Student: What is the starting design, and how does it sit?

Tutor: It is a nanobody against a ferritin-like domain-containing protein from Thermoleophilia. All structures and outcomes here are computed, with no experimental confirmation.

Student: The target is: MAATAEVLATIVNTVGPEKLPNLDGVTKLNIQAAAREELIHYNVLVSDAVGGKAITKKIWVPDEVFASRENLLTTLVVGDQIFINAYLLGLTVFARGGGLTGSRFARYLAEFMGVEAVHRALALQSLGRLGNDRVFMRFAQREQAPGLPSTGQPGFYKITDAVAQLQAAGFGFNAQGATPGAFYEFADVSARTPDDRDLNTRTLS

The starting binder, numbered sequentially like the target, is: EVQLVESGGGLVQTGDSLRLSCAASGSIAKYTYVAWFRQAPGKQRELVARVYNTDKIEYADFAKVRFTISRDTAKQTVYLQMSSLRPEDTAVYYCAVQRLLIQYWGQGTQVTVSS

The two are predicted to dock like this:
Amino acid sequence: MAATAEVLATIVNTVGPEKLPNLDGVTKLNIQAAAREELIHYNVLVSDAVGGKAITKKIWVPDEVFASRENLLTTLVVGDQIFINAYLLGLTVFARGGGLTGSRFARYLAEFMGVEAVHRALALQSLGRLGNDRVFMRFAQREQAPGLPSTGQPGFYKITDAVAQLQAAGFGFNAQGATPGAFYEFADVSARTPDDRDLNTRTLS
Amino acid sequence: EVQLVESGGGLVQTGDSLRLSCAASGSIAKYTYVAWFRQAPGKQRELVARVYNTDKIEYADFAKVRFTISRDTAKQTVYLQMSSLRPEDTAVYYCAVQRLLIQYWGQGTQVTVSS
């Protein structure tokens, strides 16, 4: 599930600046860096060490996402919020599992969550909003069953809630979405995602 | 930011019909969908019905036969016609719209169905 979300994120962050060639330079560079960072997240998740798999690499993206600078940035802010919540849920899963493996995977997801928080803050600033806006609280309110504290219960389905939110927004996963759009193939898009050397070594190292 | 105000809730008996209305402060035509959700006591919020800007309609299984969602874009209003109401339909009903990834919610209207 997480690897599929990173496929979508790589696609949107790569294609957005291509469809909107008159973005201001700072915003364009920040989105292109985000695209590479999402690709790095994907590569970690599907690595032998983690063993994740993408359910699909073919994503339907609504045309409206790319219709304006404001639409793109708004999509990125809310998408990043969804990813922050999903990685926080994953932290609970791995922390409850314990041991060296659980600790390592929890740390990976904590790093990924931190990167998504940076992406969100930069997108907010590009919209003329405070990067430290309290939108994170809305995600926390949606992650858990009402009335129950987060106690590390196994089997929370927050990642599936993230997929459902994206589907309701008109995204499709190896299927046409509910709104006008187009399919994008991860192999095609990731091949043209900006090189990390061009972005001053914006890799996880 | 759109504001949504639900009305038409109340106390009814099993078998009754009820029509919920949701007034929007702006154009609803620009949203990806308009929808009704409900939340029963002690339960999670669940979709009742939604209609997309492509006119595609989705109903929850419990609603497919008994409920009808509609909209009037001239009046900026969303409706939920409920028939053959049952005690398990007792819930707060919420109007919602979505654009891109942002959902906007009303305050909710209580529907109580007595035996």
């Amino acid at each position: 599930m997480a690897a599929t979300a990173e496929v979508l994120a790589t696609i949107v962050n790569t294609v957005g600046p291509e469809k909107l060639p008159n973005l201001d330079g700072v915003t364009k560079l920040n989105i292109q860096a985000a695209a590479r960072e999402e690709l790095i997240h994907y590569n970690v998740l599907v690595s032998d060490a983690v063993g994740g798999k993408a359910i699909t690499k073919k994503i339907w993206v609504p045309d409206e996402v790319f219709a304006s600078r404001e639409n793109l940035l708004t999509t990125l802010v809310v998408g990043d919020q969804i990813f922050i919540n999903a990685y926080l849920l994953g932290l609970t899963v791995f922390a409850r599992g314990g041991g060296l493996t659980g600790s390592r995977f929890a740390r990976y997801l904590a790093e990924f969550m931190g990167v998504e928080a940076v992406h969100r803050a930069l997108a907010l600033q590009s919209l003329g909003r405070l990067g430290n806006d309290r939108v994170f609280m809305r995600f926390a309110q949606r992650e858990q069953a009402p009335g129950l504290p987060s106690t590390g219960q196994p089997g929370f389905y927050k990642i599936t809630d993230a997929v459902a939110q994206l589907q309701a927004a008109g995204f499709g996963f190896n299927a046409q979405g509910a709104t006008p759009g187009a399919f994008y193939e991860f192999a095609d898009v990731s091949a043209r995602t900006p090189d990390d050397r061009d972005l001053n070594t914006r890799t996880l190292s | 930011e759109v504001q949504l105000v639900e009305s038409g809730g109340g106390l009814v008996q099993t078998g009754d019909s009820l029509r919920l209305s949701c007034a929007a402060s702006g154009s609803i035509a620009k949203y990806t969908y308009v929808a009704w959700f409900r939340q029963a006591p002690g339960k999670q919020r669940e979709l009742v019905a939604r209609v997309y800007n492509t006119d595609k309609i989705e109903y929850a299984d419990f609603a497919k036969v008994r409920f009808t969602i509609s909209r009037d874009t001239a009046k900026q209003t969303v409706y939920l016609q409920m028939s053959s109401l049952r005690p398990e339909d007792t819930a707060v009903y919420y109007c919602a719209v979505q654009r891109l990834l942002i959902q906007y919610w009303g305050q909710g209207t209580q529907v109580t169905v007595s035996s």

Tutor: In the binder's CDR3, R99 through I102 lie against the target's helical stretch from E64 to V78, with Q98 and L101 touching target A169. CDR1 and CDR2 meet target A168, A169 and the loop residues A178 and T179.

Student: The first replacement is Y to G at position 33, where the CDR1 tyrosine rests on target A168. Is predicted affinity enhanced?

Tutor: Yes, enhanced, and this mutant becomes the running best. Glycine makes no steady contact, but binder R50 and Q98 now reach target A168, and K56 reaches target A178, although L100 leaves target T74. Removing the ring may let these neighbours settle closer.

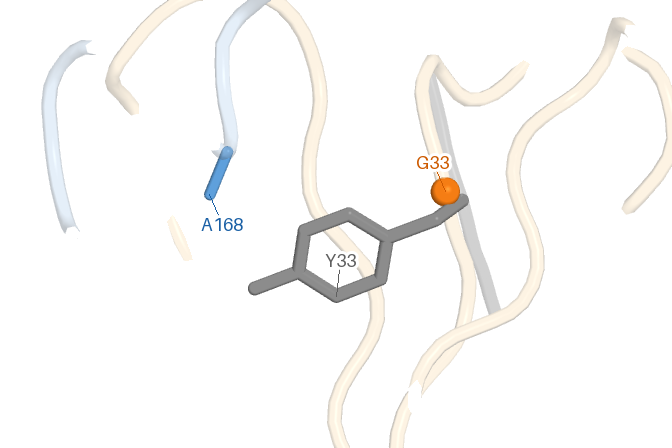
Y to G at position 33 near target A168, with the old side chain gray, the new orange and target residues blue. In every panel, a dashed line is a polar contact in that particular model; the discussion ignores those that don't recur across predictions.

Student: Does K to Y at position 56, in CDR2 against target A178, give a stronger predicted partner?

Tutor: No, a weaker one. Tyrosine has no lasting contact, perhaps because a stiff ring cannot bend toward the loop as lysine does.

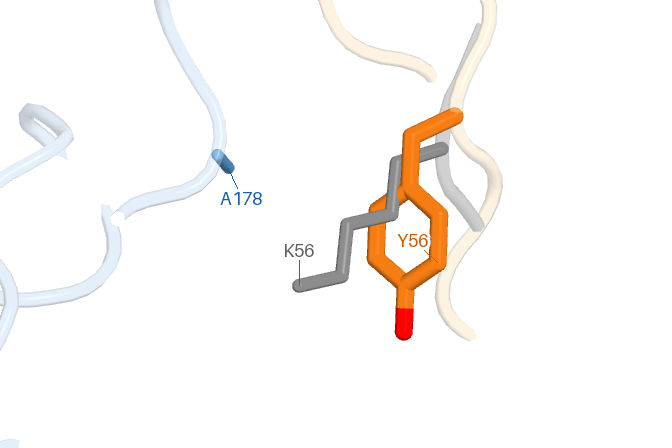
K to Y at position 56 near target A178.

Student: Next come Y to R at position 52, N to F at 53 and Q to N at 98. Y52 touches target A168 and A178, N53 grazes T179, and Q98 meets A168. Would these mature affinity?

Tutor: No, predicted affinity erodes sharply, with no reliable binding arrangement. No single replacement can be blamed.

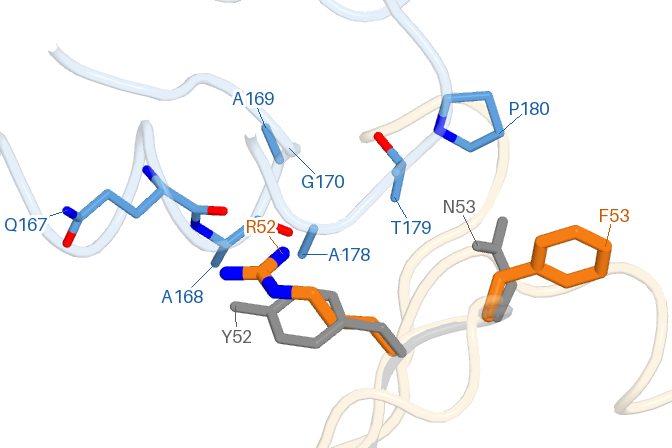
The replacements at 52 and 53, overlaid on the earlier pose near target A168, A178 and T179.

Student: Take R to G at position 50, R to F at 99 and I to V at 102. R50 touches target A168, R99 salt-bridges to E64 and hydrogen-bonds to N71, and I102 touches T74. Is that an improvement?

Tutor: No, a large predicted step backward, leaving the placement uncertain. Phenylalanine cannot keep the salt bridge, but the other replacements may matter too.

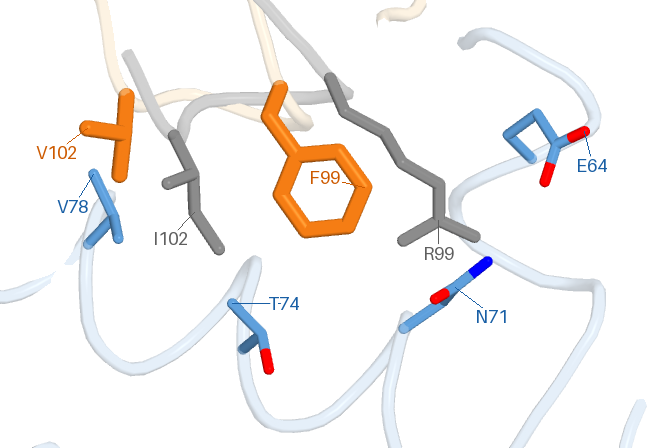
The replacements at 99 and 102 near target E64, N71 and T74.

Student: How does Q to G at position 98 alone, beside target A168, stack up against the running best?

Tutor: Far behind in the prediction, without a trustworthy pose. Glycine removes the contacting side chain and may also loosen CDR3.

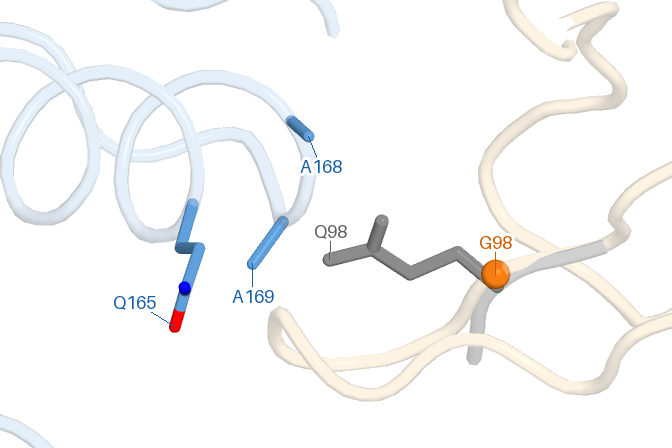
Q to G at position 98, overlaid on the earlier pose near target A168 and A169.

Student: Will the target be bound less tightly after Q to R at position 98, that same A168 contact?

Tutor: No, about equally tightly, as modelled. Arginine touches target A168 and A169, while binder R50 loses A168. A long side chain seems sufficient, and we keep glutamine.

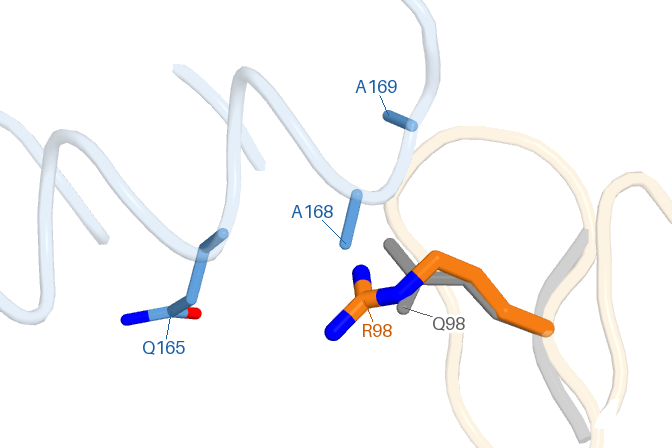
Q to R at position 98 near target A168 and A169.

Student: Binder L100 sits against target E64, V65 and N71. Does L to M at position 100 enhance predicted affinity?

Tutor: No, it is diminished. Methionine keeps only E64, and binder R99 loses its hydrogen bond to target N71, though T32 gains target T179. Leucine's shape probably fits this spot better.

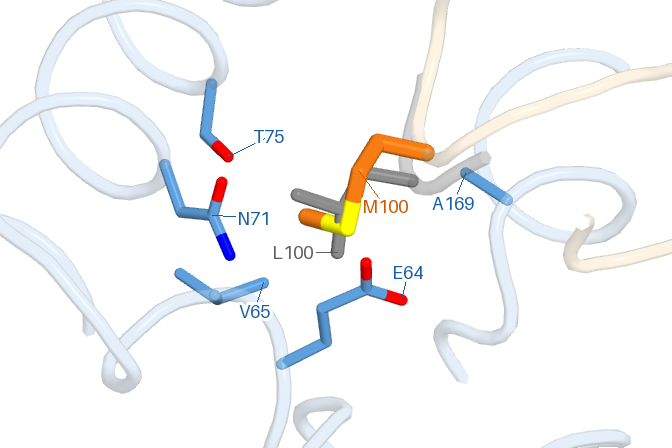
L to M at position 100 near target E64, V65 and N71.

Student: Does I to W at position 102, which touches target T74, make a stronger partner?

Tutor: No, a weaker one is predicted. Tryptophan trades T74 for target V78, suggesting the ring is too bulky for isoleucine's place.

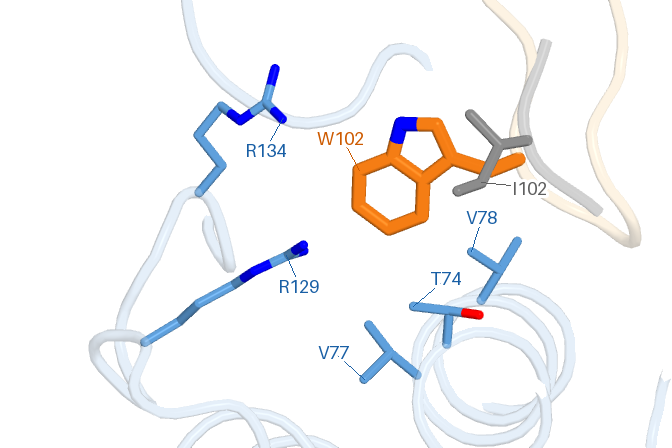
I to W at position 102 near target T74 and V78.

Student: Binder L101 contacts target T75, V78, I82, L166 and A169. Would L to W at position 101 mature affinity?

Tutor: Yes, predicted affinity matures greatly, giving a new running best. Tryptophan lies against target T74, T75, V78, A169 and F171 and hydrogen-bonds to T75. Its broad ring and NH group plausibly suit this greasy patch edged with threonines. The binder shifts: T32 gains a hydrogen bond to target A168's backbone, T54 loses its bond to A178's, and R50 and Y52 each give up a contact.

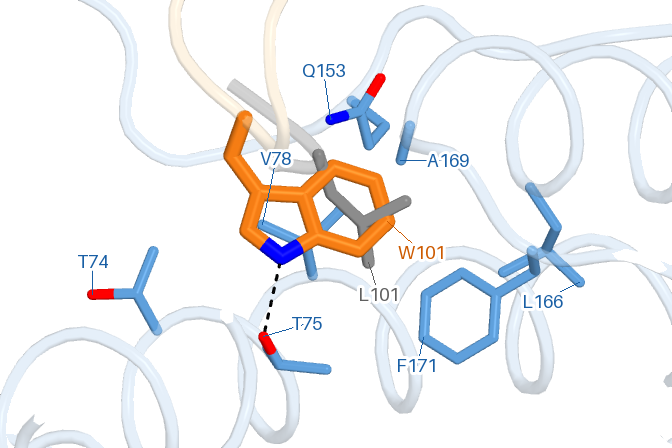
L to W at position 101 near target T74, T75, V78, A169 and F171.

Student: Now take Y to W at position 31, T to K at 32 and Y to R at 52. Y31 brushes target T179, T32 meets A168, A169 and A178, and Y52 meets Q167 and A168. Is this an improvement?

Tutor: No, a big predicted step backward, with no convincing pose. Crowding or added charge could be responsible, but the effects cannot be separated.

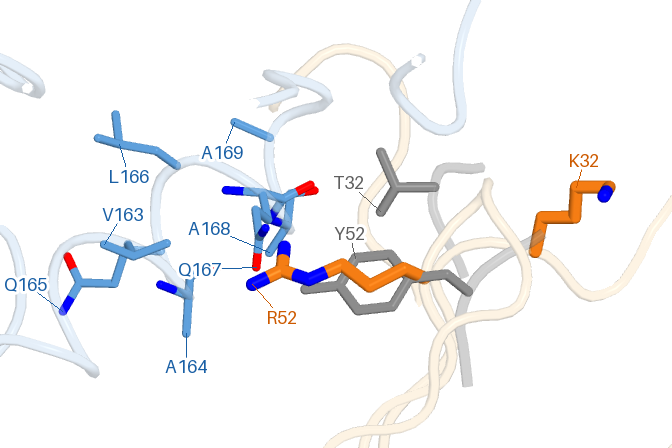
The replacements at 32 and 52, overlaid on the earlier pose near target Q167, A168 and A169.

Student: How does Y to V at position 52 alone, against target Q167 and A168, compare?

Tutor: It is predicted to fall far behind. Valine only skims Q167, the binder moves, T54 leaves target A178, and binder D61 loses a salt bridge to target K158. Valine is probably too short to substitute for the ring.

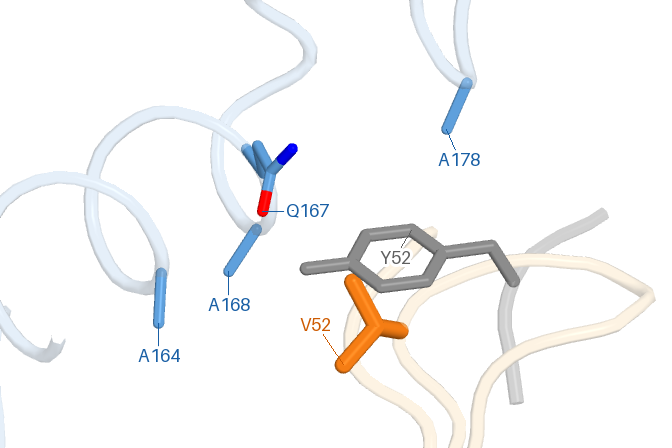
Y to V at position 52 near target Q167 and A168.

Student: Consider T to A at position 32, G to Y at 33 and Y to F at 52. T32 hydrogen-bonds to target A168, G33 has no steady contact, and Y52 touches Q167 and A168. Will binding be less tight?

Tutor: No, tighter by prediction, so all three enter the running best. A32 only brushes the target, the restored Y33 rests on target A168, and F52 covers A168 and A178. Binder Q98 gains a hydrogen bond to A168's backbone, while D61's salt bridge goes. No replacement earns individual credit, but the best residue at 33 may depend on its neighbours.

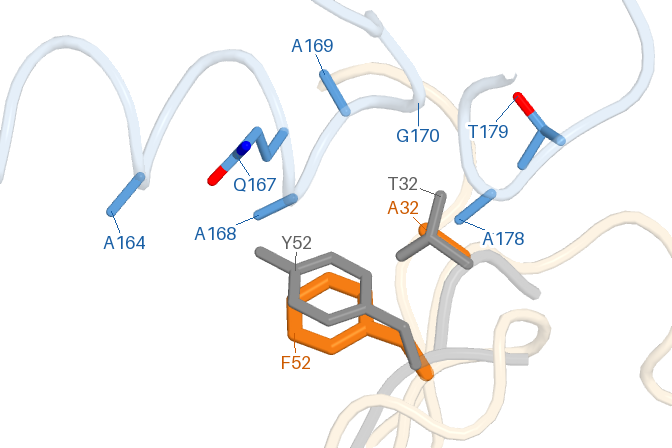
The replacements at 32 and 52 near target Q167, A168 and A178.

Student: Binder A32 lightly touches target Q167, A168, G170, A178 and T179. Does A to R at position 32 enhance predicted affinity?

Tutor: No, it is greatly diminished, and no dependable pose emerges. There is probably too little room for a long, charged side chain.

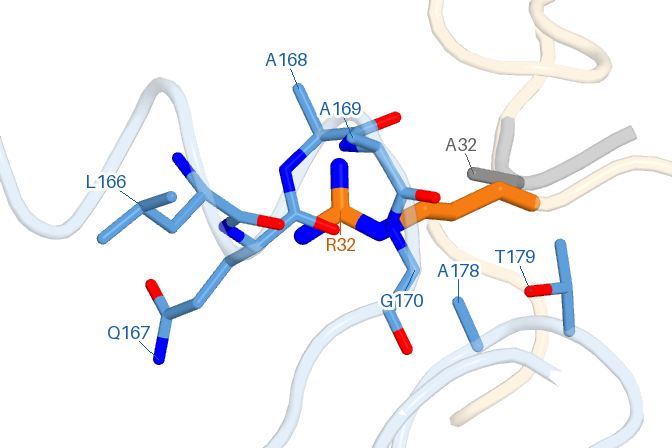
A to R at position 32, overlaid on the earlier pose near target A168, G170 and A178.

Student: Next are Y to D at position 31, R to V at 50 and L to I at 100. Y31 grazes target A178 and T179, R50 grazes A164 and A168, and L100 contacts V65 and N71. Is this a stronger partner?

Tutor: No, a much weaker one in the model, with its position unresolved. These contacts do not reveal which replacement is responsible.

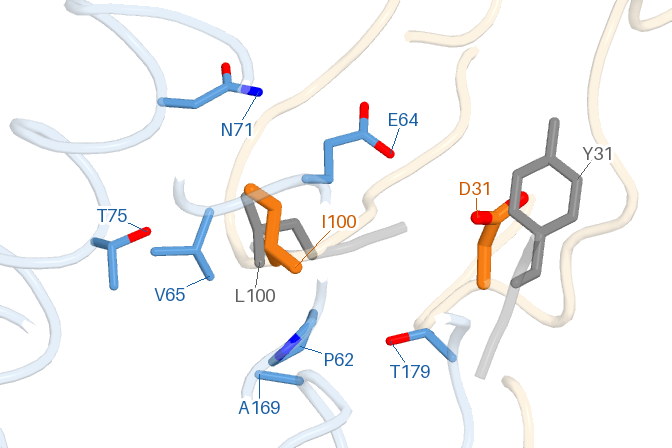
The replacements at 31 and 100 near target V65, N71 and T179.

Student: Would R to P at position 99, which salt-bridges to target E64, mature affinity?

Tutor: No, predicted affinity erodes steeply, and no clear pose remains. Proline removes the charge and constrains the backbone, and either could contribute.

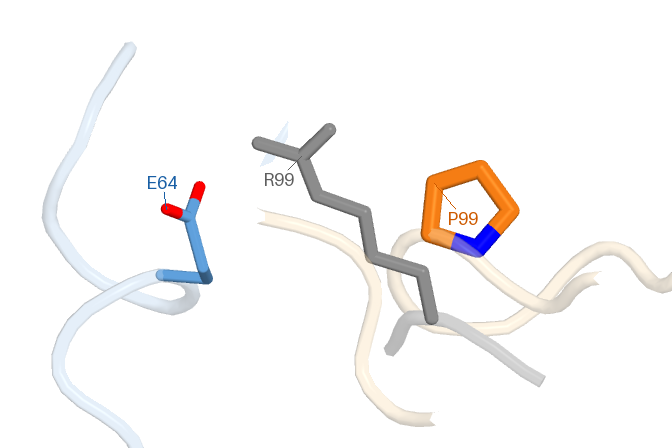
R to P at position 99 near target E64.

Student: Take Y to T at position 31, R to N at 99 and W to I at 101. Y31 skims target A178 and T179, R99 pairs with E64, and W101 fills the patch around T75. Is that an improvement?

Tutor: No, a large predicted step backward, without a credible pose. Losing both the charge and the ring is a likely cause, though neither is isolated.

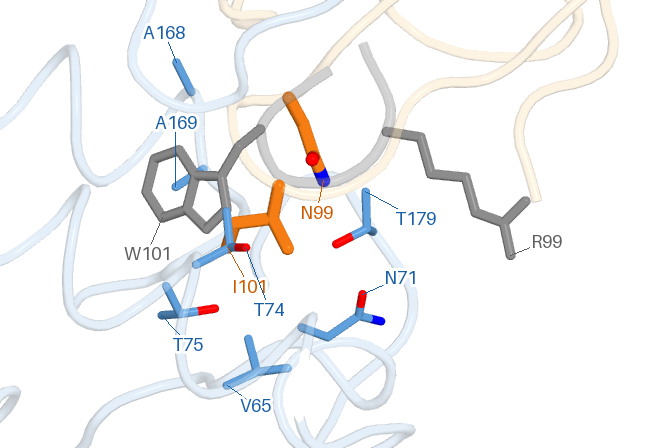
The replacements at 99 and 101 near target T74, T75 and A169.

Student: Which design is best overall?

Tutor: The one with A32, F52 and W101, predicted to bind far better than the start through a confidently modelled interface: EVQLVESGGGLVQTGDSLRLSCAASGSIAKYAYVAWFRQAPGKQRELVARVFNTDKIEYADFAKVRFTISRDTAKQTVYLQMSSLRPEDTAVYYCAVQRLWIQYWGQGTQVTVSS

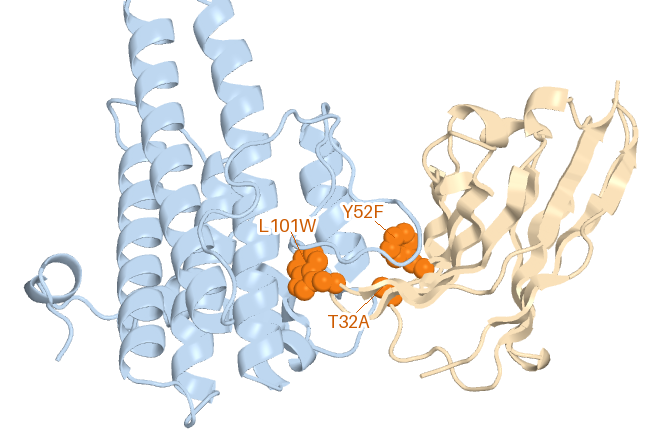
The final complex, with the target pale blue, the binder pale orange and side chains differing from the start as orange spheres.

Student: What does this target want from a binder?

Tutor: The predictions favor tryptophan at 101 for the patch around target T75, V78 and F171, leucine at 100 against V65 and N71, and arginine at 99 opposite E64. Around target A168 and A178, they favor an aromatic ring at 52, a small residue at 32 and a long side chain at 98, with binder N53 and T54 also meeting A178. They disfavor arginine at 32, valine at 52, tyrosine at 56, glycine at 98, proline at 99, methionine at 100 and tryptophan at 102.